Side-chain swaps in a minibinder against a phage phosphoesterase domain

The target is a calcineurin-like phosphoesterase domain-containing protein from unclassified Caudoviricetes.

Target sequence: MSRLFFTGCTHFGHANIIKLANRPFADIKQMDEALTDYWNETVRPSDRVYHLGDFAWWKKDPMPYLDRLNGEIILLRGNHDPDNWGEVYCEIKRYKRLWCMMHYPIEEWNGWFRGAAHVHCHTHKKQLVSAERRFNVGVDATAFRPINIDELEALI

Starting binder: MRVLADERIEVLAVRRFRREDDDVVLLIPIYRNPRGEERAYMLTVPKSVNLDDVTIVGYIDEEGRVKFFALAGDEIYSHDPEEAREEARRLGLL

Co-folded model of the target and the binder:
């Protein structure tokens, strides 16, 4: 079973995000290099990563950033991604649990009464746990690196 | 599909998700709540329902939470059907 990670709101190439989200980087170059390095230190080429949207600044070609990142990357679409970018919503099963993925936080998600978990980003908040079985996996909440699903399951 | 929402809720889009091995469609309003925060809501509707006839209704409950239901004719699809039916009556939809 391959390792599985979540991440989101990387905002590669987006200078204004550094100030707006109070990120500890001096400029775009430092941020993009750090995000790439942290991803590749965490994720192996054989791993799977769900990126929950807002991948890169809309004026930037995302392919050079994608080409440098390890893993099988499954893209979801955020509000800054192109219309044909990725899926709006995804579900997987791991740990006999349904995991509901969307860029936005969902208030009442599929399978909640059966123990389903939800992962999202978008908010740029620093808190990983955003509600019972709901996790903010944007880089601002995960030390600027993808987070393993095993770590999230341990918090349930 | 039609959207009817409390004026304090701005519905930005309604997305659809259909699983191959399921008899339902997920309807997913993406909205801005009264605090300006962008969120999503999830509704489950049978595949047999004609989505052209569906009204997505957004409201704010007594606790200030944004909620939605789907109305197709007299049928209501909601996480809390009793509450949704009461809201539909208050709005004159039933």
């Amino acid at each position: 079973m391959s390792r599985l990670f979540f991440t989101g709101c990387t905002h590669f190439g987006h200078a204004n995000i550094i100030k707006l989200a109070n990120r500890p980087f001096a400029d775009i170059k430092q941020m993009d290099e750090a995000l790439t390095d942290y991803w590749n230190e965490t994720v192996r080429p054989s791993d799977r990563v769900y990126h929950l949207g807002d991948f890169a600044w809309w004026k930037k070609d995302p392919m050079p950033y994608l080409d440098r990142l390890n893993g099988e990357i499954i893209l979801l679409r955020g509000n800054h991604d192109p219309d044909n970018w990725g899926e709006v919503y995804c579900e997987i099963k791991r740990y006999k649990r349904l995991w509901c993925m969307m860029h936005y936080p969902i208030e009442e998600w599929n399978g909640w009464f059966r123990g389903a978990a939800h992962v999202h980003c978008h908010t740029h908040k620093k808190q990983l746990v955003s509600a019972e079985r709901r996790f903010n996996v944007g880089v601002d909440a995960t030390a600027f690196r993808p987070i393993n699903i095993d770590e999230l399951e341990a918090l349930i | 599909m039609r959207v009817l929402a409390d004026e304090r809720i701005e519905v930005l889009a309604v997305r659809r998700f259909r699983r191959e091995d399921d008899d339902v469609v997920l309807l997913i309003p993406i909205y801005r709540n009264p605090r300006g925060e962008e969120r999503a809501y999830m509704l489950t509707v049978p595949k047999s329902v004609n989505l052209d006839d569906v009204t997505i209704v957004g409201y704010i409950d007594e606790e200030g939470r944004v909620k939605f239901f789907a109305l197709a004719g007299d049928e209501i699809y909601s996480h809390d059907p009793e509450e949704a039916r009461e809201e539909a009556r208050r709005l004159g939809l039933l």

All structures and changes in binding described here were computed, and none was checked by experiment.

Trial 1, Ile30Phe + Glu38Leu + Met42Pro, scored far below the starting design, which stayed as the reference. No reliable complex emerged. The binder's Ile30 had rested on target Met102 and Tyr104, Glu38 on target Tyr104 and His122, and Met42 on target Tyr89, Ile106, Trp109 and Asn110. Proline lacks a backbone NH and may have distorted the binder's fourth strand, which paired with a target loop.

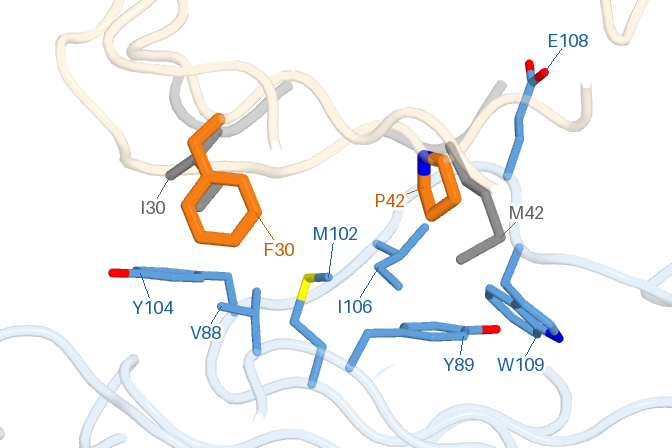
Met42Pro and Ile30Phe near target Tyr89, Met102 and Trp109, with old side chains gray, new ones orange and target residues blue. Only one of the repeated predictions is pictured each time, with dashes for its possible hydrogen bonds; the text counts only contacts that most of the models share.

Trial 2 made Phe17Leu + Arg19Leu + Leu26Val and came in below the reference. Leu17 still touched target Tyr89, but Leu19 traded a salt bridge with target Glu91 for contact with that same tyrosine, and the shorter Val26 no longer reached it. The added leucine apparently could not offset these losses.

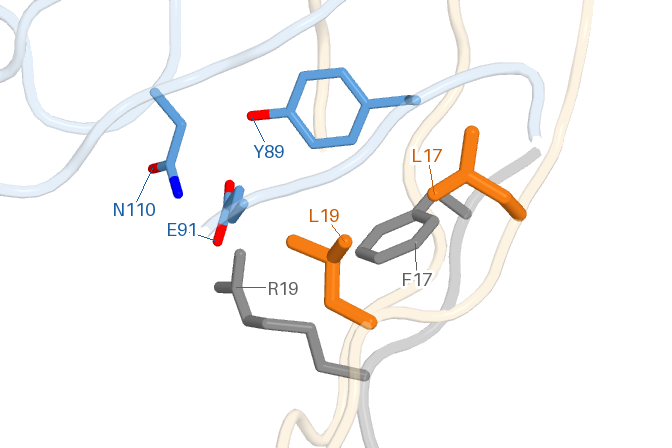
Arg19Leu and Phe17Leu with target Tyr89, Glu91 and Asn110.

In trial 3, Leu12Glu + Glu38Pro + Asn50Asp also scored below the reference. Binder positions 12 and 50 had no lasting target contact either way. Pro38 stayed against target His122 but lost the hydrogen bond to it and the contact with target Tyr104. The binder's Ile30 left target Met102 and its Met42 left target Ile106, which probably outweighed a new salt bridge from binder Lys67 to target Glu108.

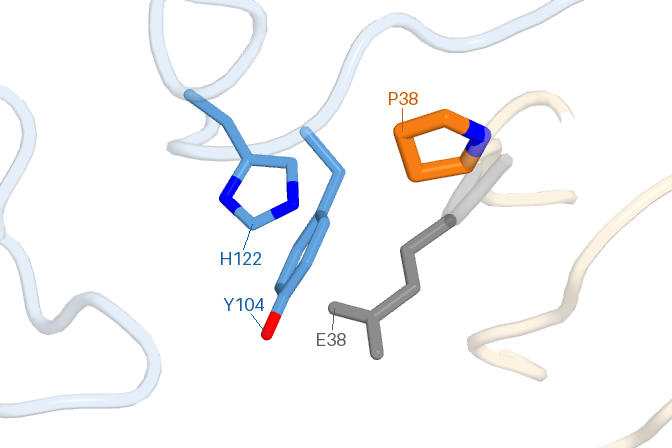
Glu38Pro with target Tyr104 and His122.

Arg19Lys + Ala40Asn + Tyr41His, trial 4, scored below the reference. The binder docked differently. Its Ala40 had nestled against target Met102 and Ile106, pairing backbone to backbone with target Pro105 and Glu107, whereas Asn40 hydrogen-bonded to target Arg77, Glu87, Val88 and Tyr89. His41 lost the tyrosine's hydrogen bond to target Glu108, and Lys19 moved from target Glu91 to Tyr104. A larger, polar residue at 40 may not have fitted the original site.

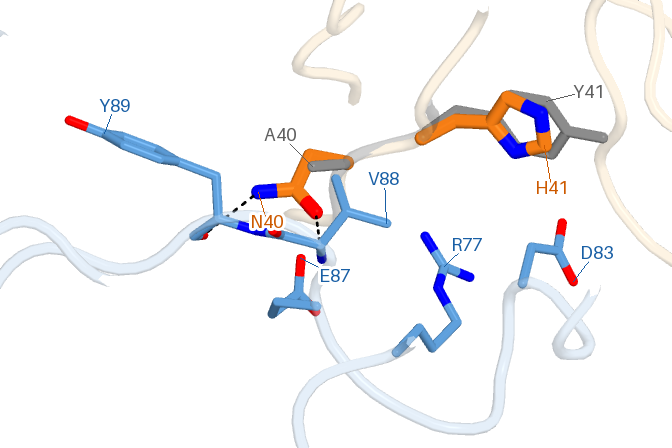
Ala40Asn and Tyr41His near target Arg77, Glu87 and Val88, with the old binder laid onto the new pose.

Trial 5, Phe17Met + Tyr31Asp + Lys67Asn, fell far below the reference. The binder could not be placed with confidence. Its Phe17 had lain against target Tyr89, while Tyr31 and Lys67 only grazed target Glu107 and Glu108. Losing a ring and adding negative charge near these glutamates could both have hurt.

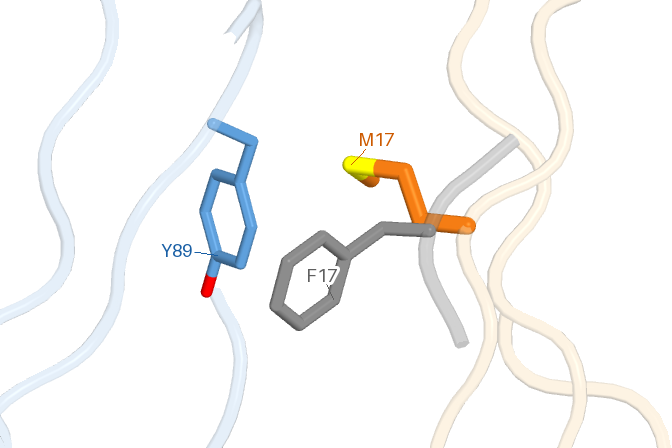
Phe17Met with target Tyr89.

Trial 6, Arg15Tyr + Arg18Ala + Asp22Glu, scored far above the reference and replaced it, so all three swaps were carried forward. The binder's Arg15 had touched only target Val88, whereas Tyr15 covered Tyr89 too, and binder Met42 gained a backbone hydrogen bond with target Glu108. Position 18 made no stable contact, and Glu22 sat near the like charge of target Glu91. A ring on this hydrophobic patch was a plausible source of the gain, though it was not tested alone.

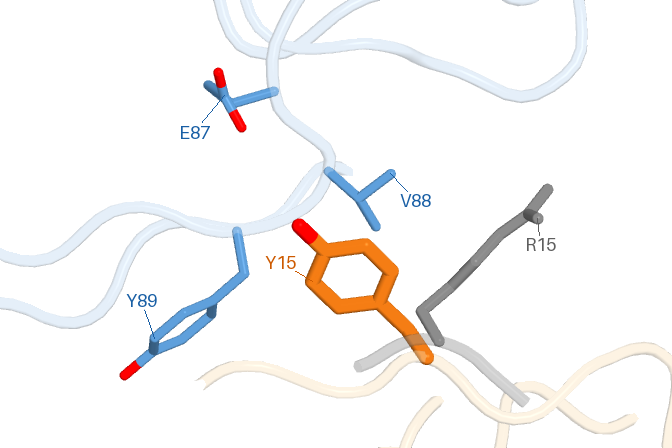
Arg15Tyr with target Glu87, Val88 and Tyr89.

With Glu22Met + Tyr31Glu + Arg39Gln, trial 7 scored below the new reference. Met22 removed the like-charge pairing with target Glu91, but Gln39 reduced a salt bridge with target Glu107 to a hydrogen bond and left target Pro105. Glu31 lost the tyrosine's faint contact. The binder slid, its Leu27 taking over from Leu26 and Ile28 on target Tyr89 and Met102, and its Leu12 reaching target Tyr104. Arg39 may have helped hold the alignment.

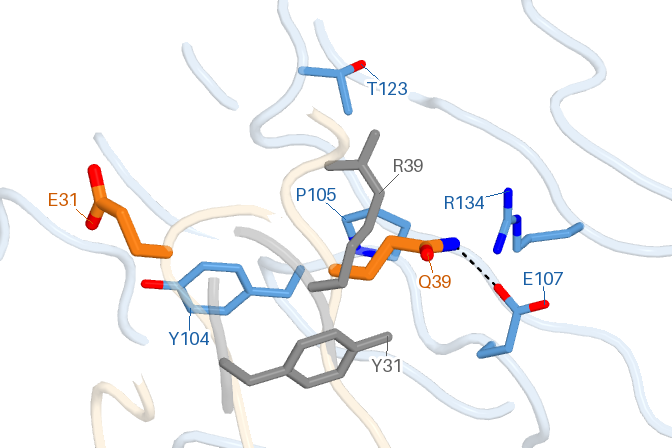
Arg39Gln and Tyr31Glu near target Pro105 and Glu107.

Trial 8 combined Tyr31Lys + Met42Arg + His79Arg and landed far below the reference. The binder's Arg79 formed a salt bridge with target Glu108, while Lys31 found no partner. Arg42 reached target Asn110 and the Glu108 backbone but gave up Tyr89, Ile106 and Trp109. The binder shifted, and its Leu26 and Ile28 lost their hydrophobic contacts. A charged group was probably a poor match for methionine's nonpolar site.

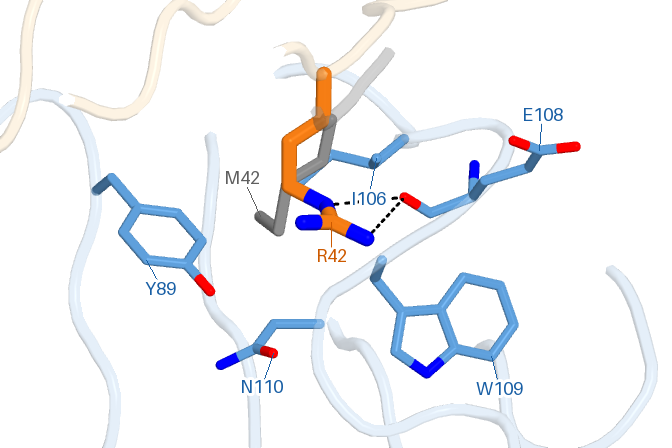
Met42Arg with target Tyr89, Ile106, Glu108, Trp109 and Asn110.

Tyr15Val + Ile30Trp + Lys67Tyr put trial 9 far below the reference. Val15 kept target Val88 but lost Tyr89, and Trp30, despite its bulk, kept target Tyr104 but lost Met102. Tyr67, like the lysine, merely brushed target Glu108. Thinner coverage of the hydrophobic surface was the likely cost.

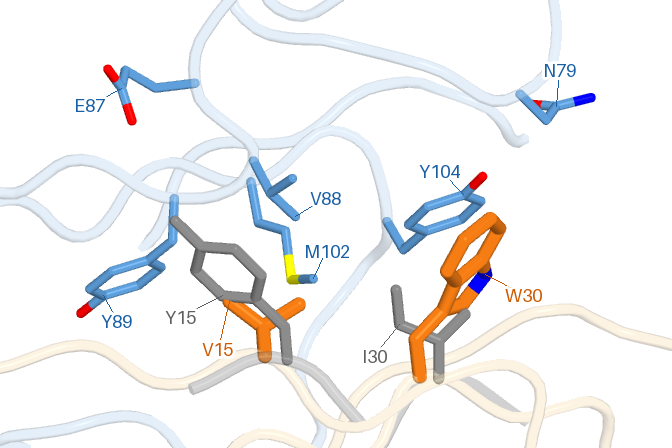
Tyr15Val and Ile30Trp near target Val88, Tyr89, Met102 and Tyr104.

Trial 10, Phe17Tyr + Glu22Asn + Ala40Leu, scored far below the reference. It gave no dependable structure. Asn22 removed a charge near target Glu91, and Tyr17 added a hydroxyl to the ring facing target Tyr89. Leu40 put three more carbons where alanine had met target Met102 and Ile106, possibly forcing the paired backbones apart.

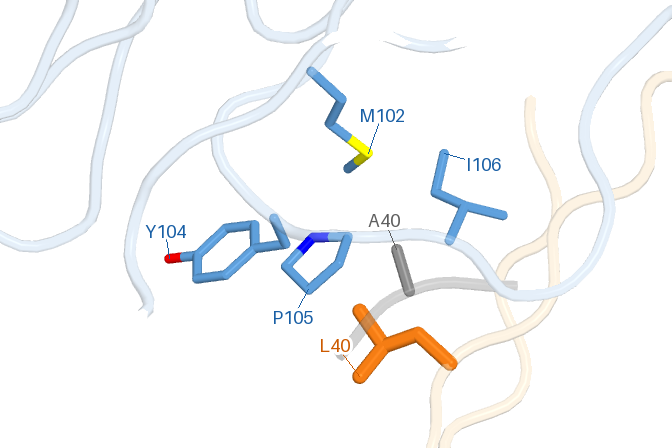
Ala40Leu with target Met102, Tyr104, Pro105 and Ile106.

Trial 11 tried Phe17Tyr + Glu38Arg + Ala40Leu and likewise scored far below. Again the binding mode was unresolved. Arg38 reversed the charge beside target Tyr104 and His122, but the two swaps shared with trial 10 were the common suspects. Crowding at 40 would also fit trial 4, although a contribution from Tyr17 could not be excluded.

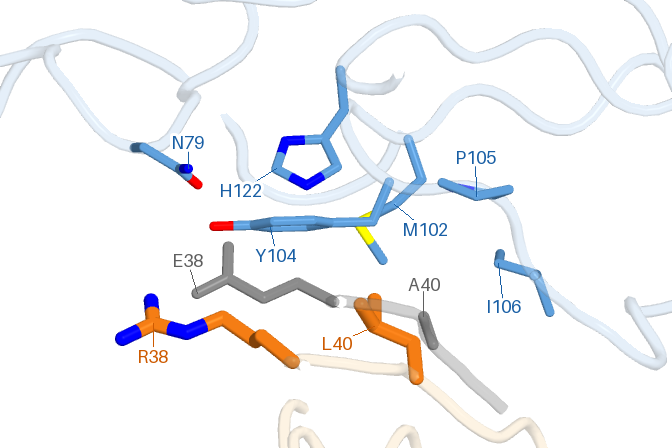
Ala40Leu and Glu38Arg near target Met102, Ile106 and His122.

In trial 12, Phe17Leu + Arg19Lys + Ile28Val scored below the reference. Lys19 preserved the salt bridge with target Glu91 and Leu17 stayed on target Tyr89, but Val28 lost that tyrosine and retained only target Met102. The binder's Arg39 also neared the like-charged target Arg134. Two smaller side chains probably left the packing around the tyrosine looser.

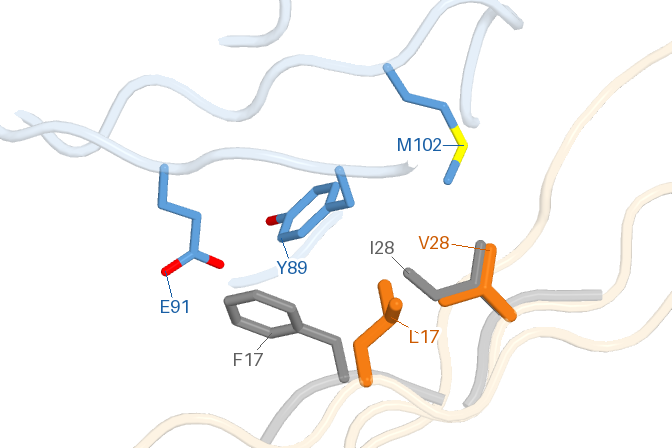
Phe17Leu and Ile28Val with target Tyr89, Glu91 and Met102.

The swaps Phe17Asp + Ile30Tyr + Glu38Gln left trial 13 far below the reference. The short, charged Asp17 hardly reached target Tyr89. Tyr30, like tryptophan earlier, held target Tyr104 without Met102. Gln38 still touched target His122 but lost the hydrogen bond and target Tyr104. All three positions lost contact, so none could be singled out.

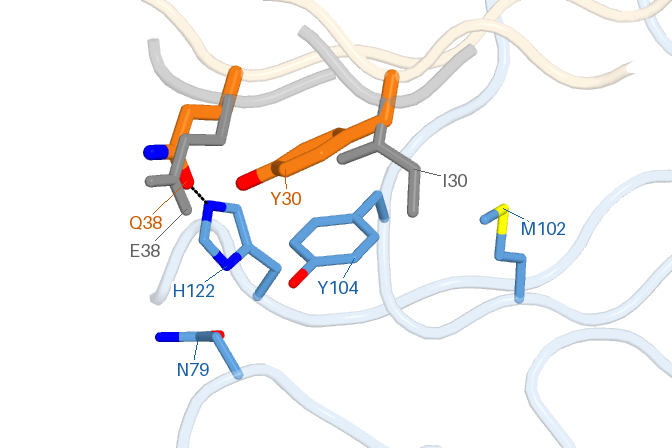
Glu38Gln and Ile30Tyr near target Met102, Tyr104 and His122.

Trial 14, Tyr15Leu + Ile30Leu + Met42Phe, ended far below the reference. Leu15 lost target Tyr89, and Phe42 lost target Ile106 and the backbone bond with target Glu108. Even Leu30, an isomer of isoleucine, lost target Met102, suggesting that shape mattered as well as hydrophobicity. Elsewhere, binder Glu38 left target Tyr104, and binder Arg39 approached target Arg134.

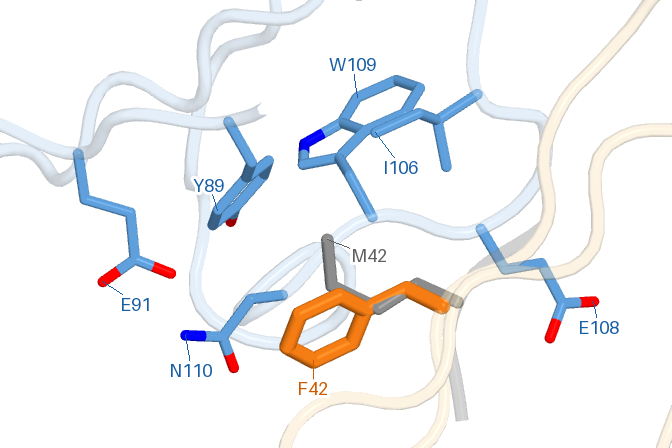
Met42Phe near target Tyr89, Ile106, Glu108 and Trp109.

Trial 15, Leu26Asn + Thr44Val + Asp61Asn, scored above the reference, and its three swaps were kept. Asn26 exchanged leucine's contact with target Tyr89 for a hydrogen bond to target Asn110, and Val44 settled against that asparagine, which threonine had only skimmed. Position 61 stayed clear of the target, while binder Lys67 formed a salt bridge with target Glu108. Better engagement of target Asn110 may have explained the gain, since an amide can offer it a hydrogen bond that neither leucine nor the valine of trial 2 could.

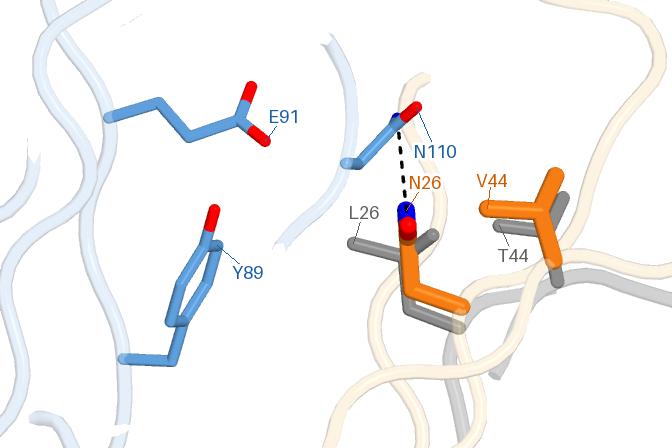
Leu26Asn and Thr44Val with target Tyr89, Glu91 and Asn110.

Trial 16, Tyr41Phe + Met42Ile + Lys67Arg, scored below the updated reference. Ile42 kept all of methionine's partners and Arg67 kept the salt bridge with target Glu108, but Phe41 had no hydroxyl to bond to that glutamate. Binder Val44 also left target Asn110. These losses may have outweighed new contacts from binder Tyr15 to target Met102 and from binder His79 to target Glu108.

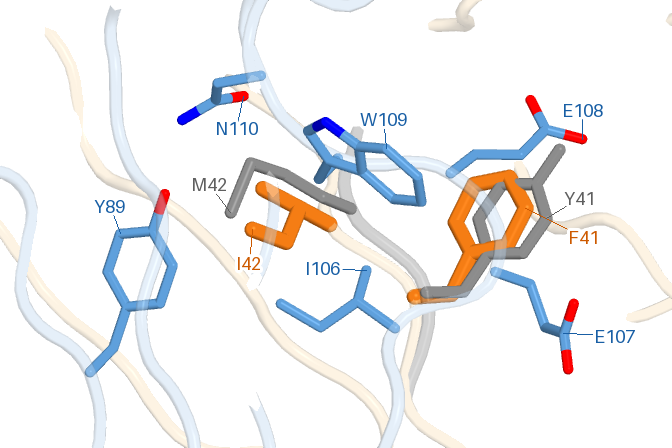
Met42Ile and Tyr41Phe near target Tyr89, Ile106, Glu108 and Trp109.

The best design was that of trial 15, carrying Arg15Tyr + Arg18Ala + Asp22Glu + Leu26Asn + Thr44Val + Asp61Asn. It scored far above the start, with a confidently predicted interface.

Best binder: MRVLADERIEVLAVYRFAREDEDVVNLIPIYRNPRGEERAYMLVVPKSVNLDDVTIVGYINEEGRVKFFALAGDEIYSHDPEEAREEARRLGLL

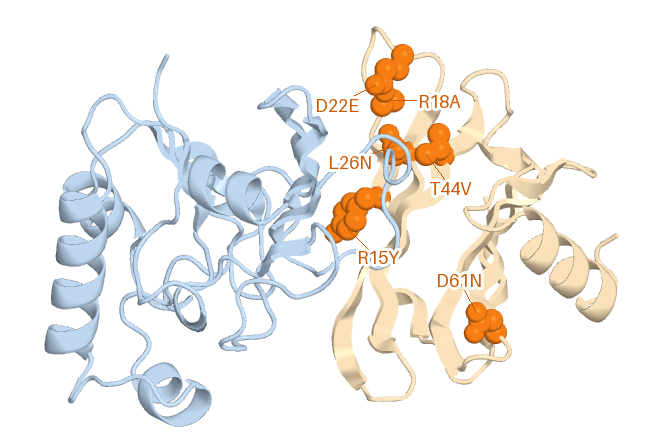
The whole final complex, with the target pale blue, the binder pale orange and side chains that differ from the start as orange spheres.

Although swaps were only tested in groups, the predictions favored a binder whose fourth strand paired with the backbone of target Pro105, Glu107 and Glu108, with a small alanine at 40 and a flexible, nonpolar methionine at 42. They favored binder rings at 15 and 17 over target Val88 and Tyr89, and isoleucines at 28 and 30 spanning target Tyr89, Met102 and Tyr104. Around this core, the preferred binder residues were Glu38 beside target His122, Arg39 for target Glu107, Tyr41 and Lys67 for target Glu108, and Asn26 and Val44 for target Asn110.

The predictions disfavored designs with proline in the pairing strand, larger residues at binder position 40, aromatic rings at 30, charges at 17 or 42, or smaller side chains at 15, 17 and 28. New salt bridges did not rescue designs that lost their hydrophobic packing.